User: The target is an IS110 family transposase from Corynebacterium.

Target sequence: MAYDFVIGMDVGKYFHHACVLDPQGRQVLSKRINQHEGSLRKIFGKFLTSDAEVLVVVDQPNNIGRLTVTVAQAIGADVRYLPGL

Starting antibody Fv, numbered sequentially along each chain: VH: EVQLVESGGGVVQPGRSLRLSCAASGFTFSKYAMHWVRQAPGKGLEWVAVIRKNGIRKYYADSVKGRFTISRDNSKSTLYLQMNNLRAEDTAVYYCARNLGGYPRRGRSALDGLDYWGQGTLVTVSS VL: QSVLTQPPSVSAAPGQKVTISCSGSSSKFANRIVSWYQQLPGTAPKLLIYDNNKRPSGIPDRFSGSKSGTSATLGITGLQTGDEADYYCGTYDYEELAYVFGGGTKLTVL

The two are predicted to dock like this:
Amino acid sequence: MAYDFVIGMDVGKYFHHACVLDPQGRQVLSKRINQHEGSLRKIFGKFLTSDAEVLVVVDQPNNIGRLTVTVAQAIGADVRYLPGL
Amino acid sequence: EVQLVESGGGVVQPGRSLRLSCAASGFTFSKYAMHWVRQAPGKGLEWVAVIRKNGIRKYYADSVKGRFTISRDNSKSTLYLQMNNLRAEDTAVYYCARNLGGYPRRGRSALDGLDYWGQGTLVTVSS
Amino acid sequence: QSVLTQPPSVSAAPGQKVTISCSGSSSKFANRIVSWYQQLPGTAPKLLIYDNNKRPSGIPDRFSGSKSGTSATLGITGLQTGDEADYYCGTYDYEELAYVFGGGTKLTVL
């Protein structure tokens, strides 16, 4: 599936780092985000339109990343786990 | 010269089914999300459904969920609306509309909006 | 479901200015982009404003849009009799996964 935006999430206990890529792989956003549902919805919402296909990629889906995964799924994004190397 | 032409409207009895088509031309159909929007006589616009570019993600207004199915055939540049178990309140002009595509540059939000509309097809649900 | 509230009608004389408001029922409306649509009598709607304040090609600059907080505004200056139409705001509600229109505003040019 082709995506309009890919949101890479480096998830942490209190904060996350979000990196958003366009379809050409260019970075359109890089931001630190609080571990808070409202903050996650706000940043994901910038890229959610009636048209856009969005993928959220998390480096840790369990425990620390659970809120991020849950919010992303609730607002209609696909979620994929990509472990750090 | 984007063109959208709806067809398949008519008069049907409650509980029956009807299938609407929207023939698209003048643009690369497969690159755009598409919507159905309806307007009851003398009333405002009511969004009905959207289908995204590859036909996988589909969303519906609560008023039609479970009864209507949006679909697309990208090889024929055609959008469809299957309407089952029709009710009197489904009486409306049905428009197809194209979603304005685009993506942000740094610091801008994604684009949205229904930039081209067909002329509509009338569906009347009446005993 | 989001509700977008518009006044049912507005009126003004030719040459004057009018504004049409669109208010979201949720504080989350502040983070959403708004489009405006014009529907002339007996015709299909037409996109008038997108991305809160941008005009498609062919829309004259006497049409303007703005958004602040939970409210969006369509402004029309130099009113002409041909502007007599219904005007709708619209936005995508990513919480409900649904596009939403306001109830519409009938503009009468007297």

Model: All structures here are computed, and every statement about binding is a prediction drawn from those models rather than a measurement.

User: What does heavy R57Y + heavy S109Y do in the first trial?

Model: The pair is predicted to be harmful. In the starting template, heavy R57 in CDR-H2 forms salt bridges with target E53 and D78 and hydrogen-bonds to the backbone of G76, while heavy S109 in CDR-H3 only grazes target K46. The variant has no reliable pose. Losing a positive charge beside acidic residues is a plausible cause, but the added bulk at 109 could also matter.

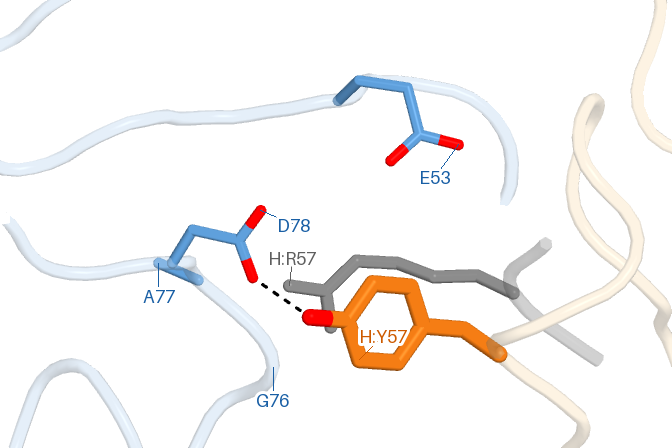
Heavy R57Y near target E53, G76, A77 and D78, with the old side chain gray, the new one orange and target residues blue. These views use one predicted model apiece and draw its polar contacts as dashes; some don't hold up in repeat predictions, and the text doesn't count them.

User: And heavy R57K + light Y99L?

Model: The predicted effect is negative, again without a dependable pose. Lysine keeps the charge but lacks arginine's broad guanidinium group, which can engage several partners at once. Light Y99 in CDR-L3 only brushes target S50, though it might support neighboring loops, so either change could be responsible.

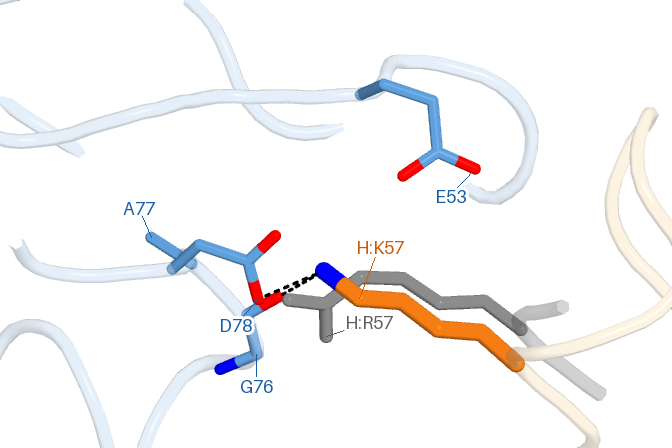
Heavy R57K with target E53, G76, A77 and D78.

User: What about heavy G101S + heavy Y103T, both in CDR-H3?

Model: Together they are predicted to be harmless, with no real gain, so the template stays. Heavy S101 adds a hydrogen bond to target D51, which glycine hardly reached. Heavy Y103 lay against target F5, D22 and P23 and hydrogen-bonded to Q24; threonine retains only the D22 contact. With new contacts elsewhere to target V28, R41 and F47, gains and losses may cancel.

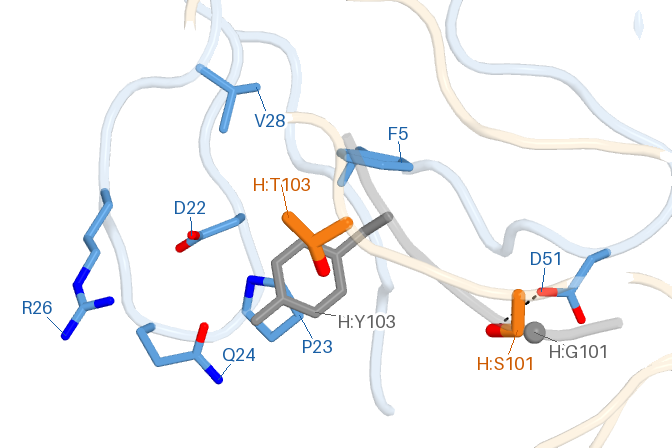
Heavy Y103T and G101S with target F5, D22, P23, Q24, R26, V28 and D51.

User: How does heavy Y103R fare alone?

Model: Its predicted effect is neutral, and it is not kept. Arginine gives up the tyrosine's contacts and just skims target Q24, while heavy R105 no longer sits near the similarly charged target R26. The aromatic ring appears dispensable.

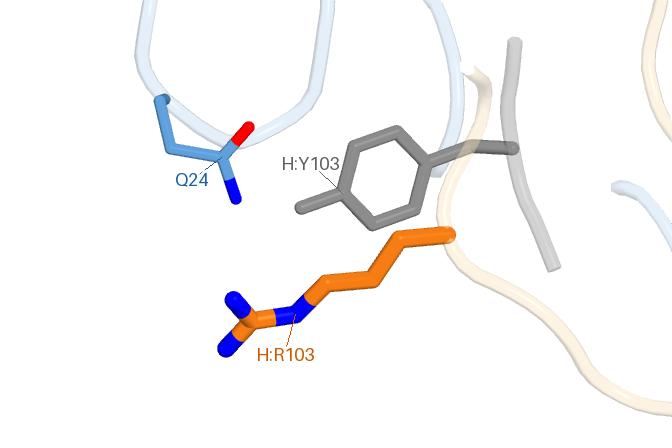
Heavy Y103R beside target Q24, with the old binder laid onto the new pose.

User: Next is heavy R57D + light Y94F.

Model: This is predicted to be very harmful. No trustworthy pose emerges, but aspartate at heavy 57 would face acidic target E53 and D78, likely turning attraction into repulsion. Light Y94 in CDR-L3 rests on target G45, L48 and I75, and phenylalanine removes only its hydroxyl. The charge reversal is the likelier culprit, though it is not tested separately.

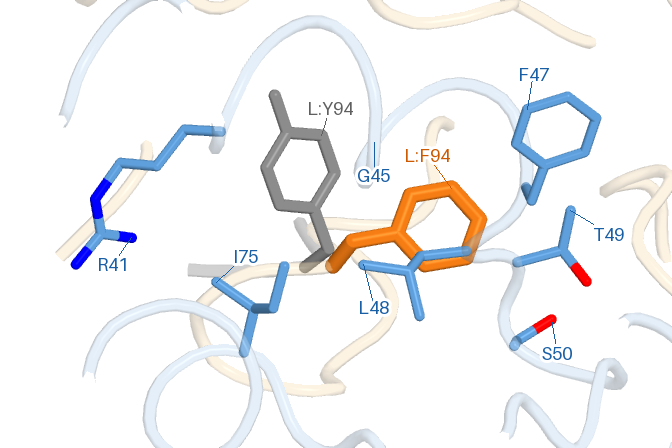
Light Y94F with target R41, G45, F47, L48, T49, S50 and I75, the variant laid onto the earlier design's pose.

User: What happens with heavy G101Y + heavy A110G?

Model: The predicted effect is strongly negative, and the binding pose becomes uncertain. Heavy G101 lies at the edge of target D51, where a tyrosine may not fit. Heavy A110 nestles against target F5 and T49, and glycine would remove that methyl group and could loosen CDR-H3.

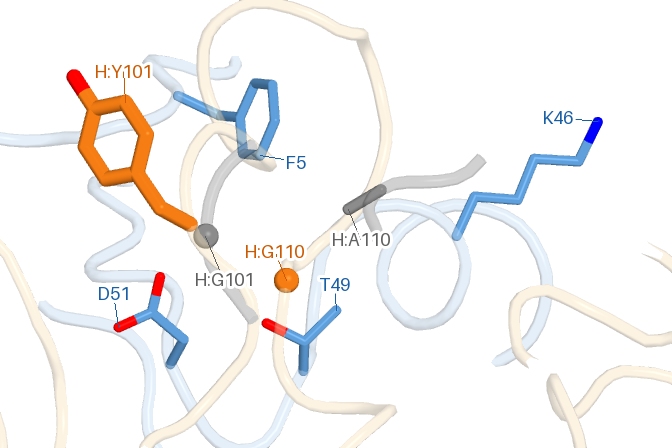
Heavy A110G and G101Y with target F5, K46, T49 and D51, the variant laid onto the earlier design's pose.

User: And heavy R52K + heavy L111S?

Model: The pair is predicted to be helpful and becomes the template. In CDR-H2, heavy K52 preserves arginine's hydrogen bonds to the backbone of target T49, S50 and A52. It loses the salt bridge to E53 and leans on S50 instead of D51. Heavy N99 gains packing against target S50 and a hydrogen bond to the D51 backbone. Heavy 111 makes only glancing contact with target T49 either way. The slimmer lysine may let this target loop settle better, but neither change is isolated.

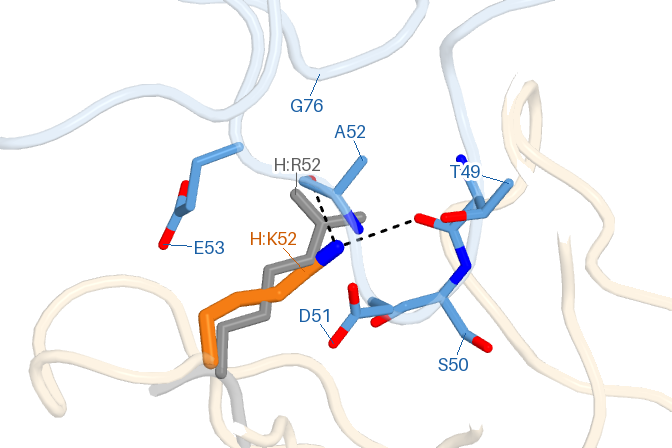
Heavy R52K with target T49, S50, D51, A52, E53 and G76.

User: What does heavy Y103R + light E95N do on that template?

Model: The predicted effect is positive, and both changes carry forward. Heavy 103 gives up its remaining contact, with target P23. In CDR-L3, light 95 trades a salt bridge to target R41 for a hydrogen bond, and light N31 picks up contact with target K42. Heavy Y103R was neutral earlier, which hints at light E95N, but the template has since changed and the contacts offer no clear explanation.

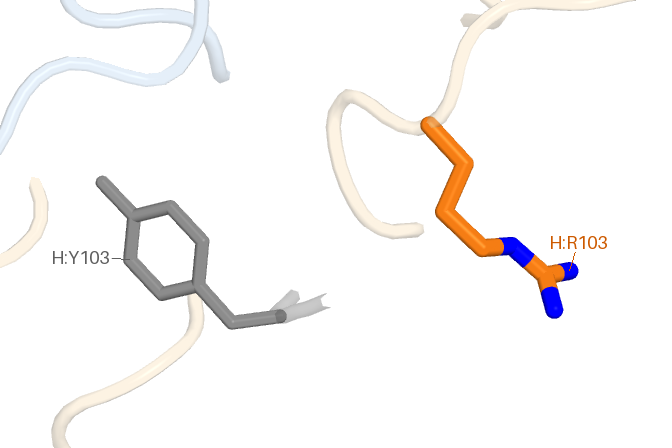
Heavy Y103R, with the old binder laid onto the new pose and no target residue close enough to draw.

User: What about light R32Y, in CDR-L1?

Model: It is predicted to be helpful and joins the template. Neither side chain contacts the target consistently, so the contacts do not explain the gain. An indirect effect on loop shape or charge is possible.

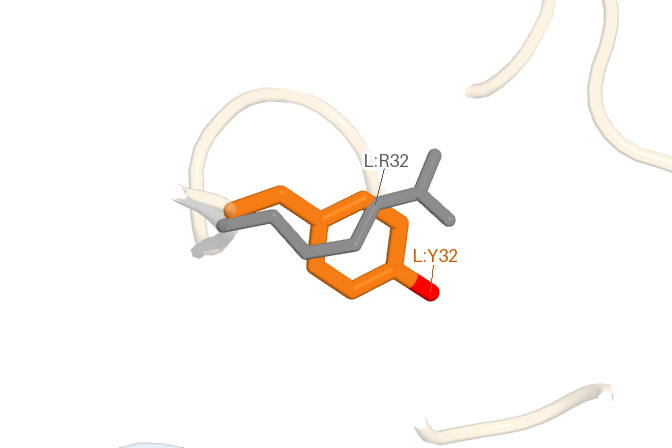
Light R32Y, with no target residue close enough to draw.

User: How about heavy K52L?

Model: This single change is predicted to be very harmful. Leucine still touches target D51 and E53, but it cannot make lysine's hydrogen bonds to the backbone of T49, S50 and A52. Heavy A33 also loses its backbone hydrogen bond to target D51, and heavy K53 its salt bridge to that residue. This loop seems to need a positive hydrogen-bond donor, as both lysine and arginine provide.

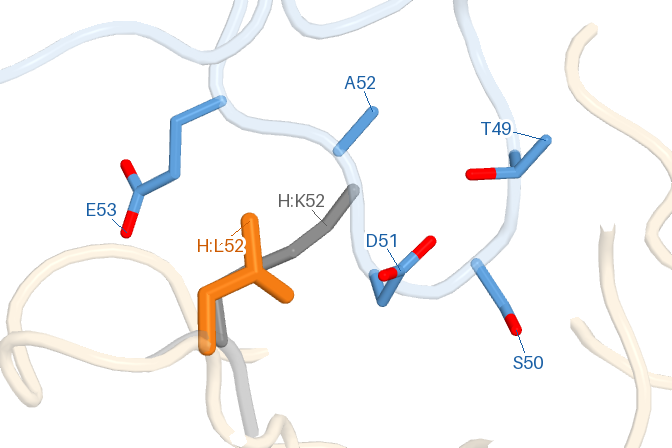
Heavy K52L with target T49, S50, D51, A52 and E53.

User: Next comes heavy Y59S + light Y92D.

Model: The predicted effect is strongly negative, with no credible pose. Light Y92 in CDR-L3 covers target L48, T49 and S50, a surface that a short, charged aspartate would probably cover poorly. Heavy Y59 in CDR-H2 scarcely meets target G76, but its loss may contribute too.

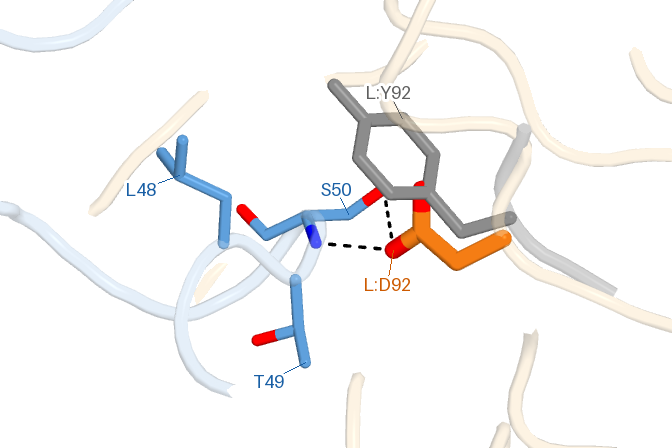
Light Y92D with target L48, T49 and S50.

User: And heavy R108K?

Model: It is predicted to be harmless but no better, so it is not adopted. Heavy R108 in CDR-H3 lies against target L29, whereas lysine only brushes V28 and F47. That L29 contact seems to matter little.

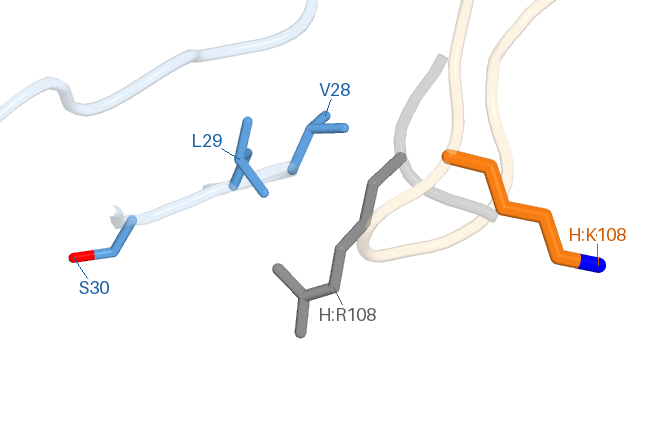
Heavy R108K with target V28, L29 and S30.

User: What about heavy R108K + light N31K?

Model: That combination is predicted to be harmful. Heavy K108 behaves as before, and since it was neutral alone, the cost probably comes from light N31K in CDR-L1. Asparagine rests against target K42; lysine keeps the contact but brings positive charges together, which likely repel.

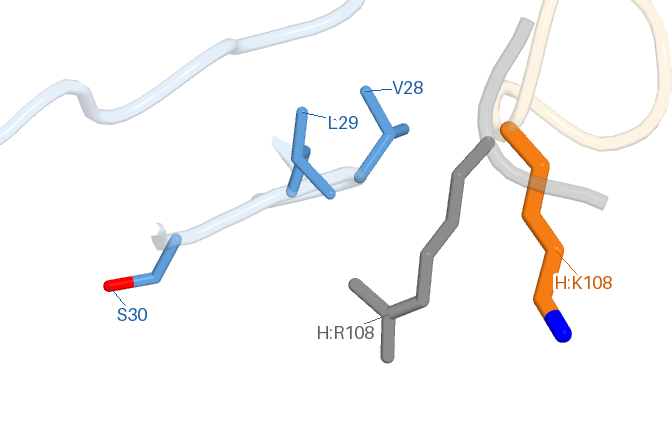
Heavy R108K with target V28, L29 and S30.

User: What does light Y92R do by itself?

Model: Its predicted effect is severely negative, and the model finds no convincing pose. The tyrosine's fit over target L48, T49 and S50 evidently matters. Neither charged replacement is tolerated in these trials, which suggests that this patch suits a flat, uncharged ring.

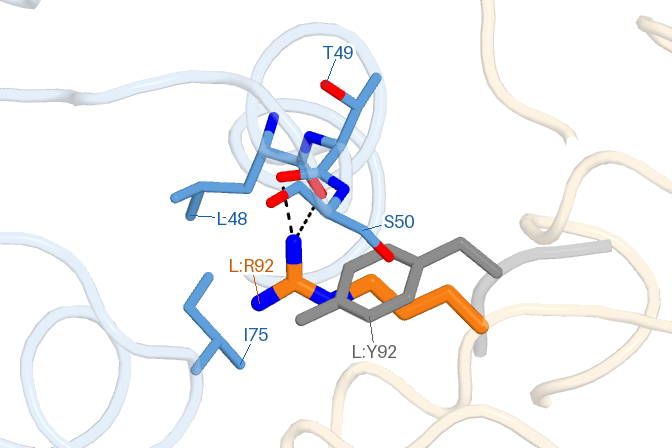
Light Y92R with target L48, T49, S50 and I75.

User: And heavy D112S?

Model: It is predicted to be very harmful. Heavy D112 in CDR-H3 sits against target T49 and hydrogen-bonds to both the backbone and side chain of S50, which serine hardly reaches. Hydrogen bonds from heavy N99 to the target D51 backbone and from heavy A110 to the target K46 backbone also vanish. The carboxylate probably anchors the surrounding network.

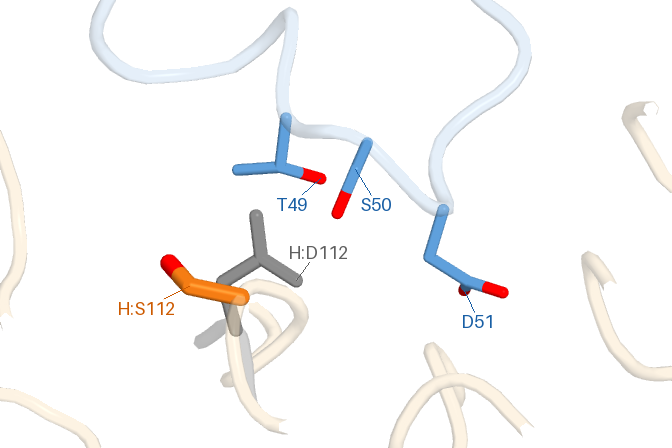
Heavy D112S with target T49, S50 and D51.

User: How does heavy H35N + light N95W fare?

Model: The predicted effect is strongly negative. Light W95 spreads over target E37, G38 and R41 but loses asparagine's hydrogen bond to R41. In CDR-H1, heavy 35 loses its faint contact with target S50. Light Y92 also slips off target L48, and heavy N99 loses its bond to the target D51 backbone. Either change might disturb the central fit, which the added peripheral packing apparently cannot offset.

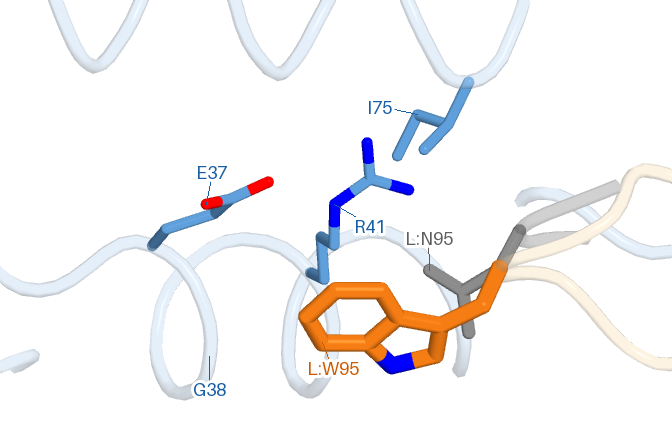
Light N95W with target E37, G38, R41 and I75.

User: What about heavy K53N + heavy Y59N?

Model: These are predicted to be very harmful together, leaving no reliable pose. Heavy K53 in CDR-H2 forms salt bridges with target D4 and D51, which neutral asparagine cannot do. That is a plausible cause, although heavy Y59, despite hardly touching target G76, may have a structural role.

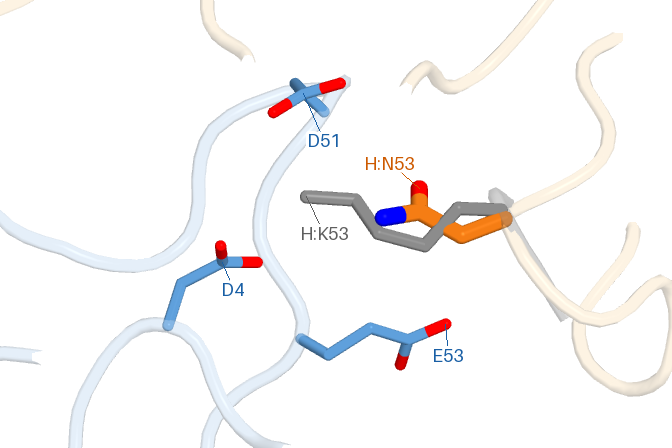
Heavy K53N with target D4, D51 and E53, the variant laid onto the earlier design's pose.

User: And heavy K52R + light Y92W?

Model: The pair is predicted to be harmful. Heavy R52 keeps the hydrogen bonds to the backbone of target T49, S50 and A52, but heavy A33 loses its bond to target D51, and heavy D112 ends up near that residue's like charge. Light W92 holds target T49 and S50 but loses L48. Both larger side chains may fit less well, and their effects cannot be separated.

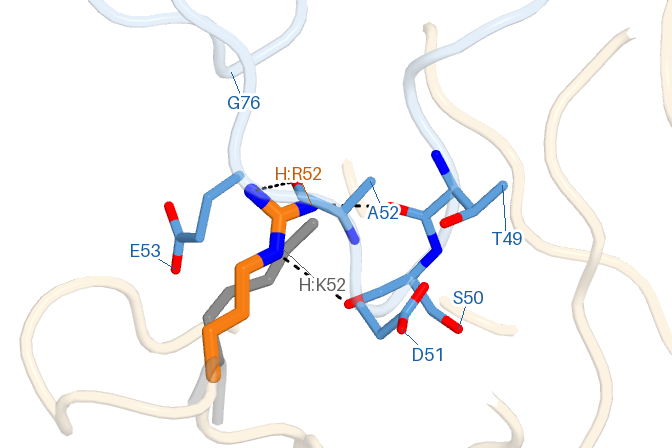
Heavy K52R with target T49, S50, D51, A52, E53 and G76.

User: Which design is best overall?

Model: It carries heavy R52K + heavy Y103R + heavy L111S + light R32Y + light E95N. It is predicted to bind far better than the start, with a confidently modelled interface.

Final sequence: VH: EVQLVESGGGVVQPGRSLRLSCAASGFTFSKYAMHWVRQAPGKGLEWVAVIKKNGIRKYYADSVKGRFTISRDNSKSTLYLQMNNLRAEDTAVYYCARNLGGRPRRGRSASDGLDYWGQGTLVTVSS VL: QSVLTQPPSVSAAPGQKVTISCSGSSSKFANYIVSWYQQLPGTAPKLLIYDNNKRPSGIPDRFSGSKSGTSATLGITGLQTGDEADYYCGTYDYNELAYVFGGGTKLTVL

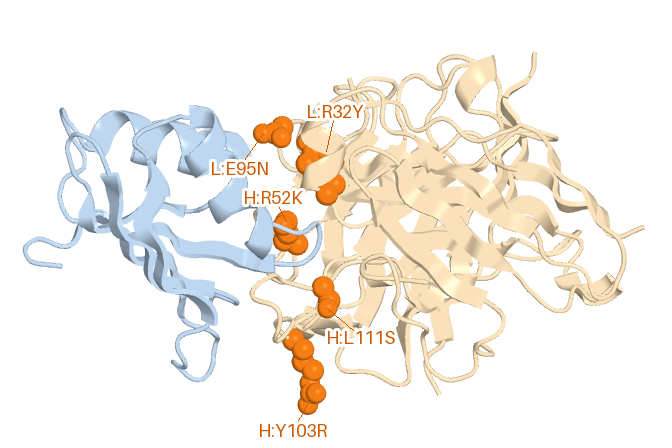
The final complex, with the target pale blue, the binder pale orange and side chains that differ from the start as orange spheres.

User: What does this target want from a binder?

Model: The predictions favor a close fit around the target loop from L48 to D51. Single changes give the firmest evidence: heavy 52 needs a positive donor for backbone hydrogen bonds, with lysine in the best design; heavy 112 favors aspartate to grip target S50; and light 92 favors tyrosine. Heavy A33 and N99 complete that network.

Paired changes suggest keeping heavy K53 and R57 positive against target D4, D51 and D78, and keeping heavy 101 and 110 small. Neutral, polar asparagines at light 31 and 95 suit target K42 and R41. Heavy 103 and 108 are more forgiving, and tyrosine is favored at light 32 without direct contact.

The predictions argue against leucine at heavy 52, serine at heavy 112, charge at light 92, a positive residue beside target K42, and probably an acid facing target E53 and D78.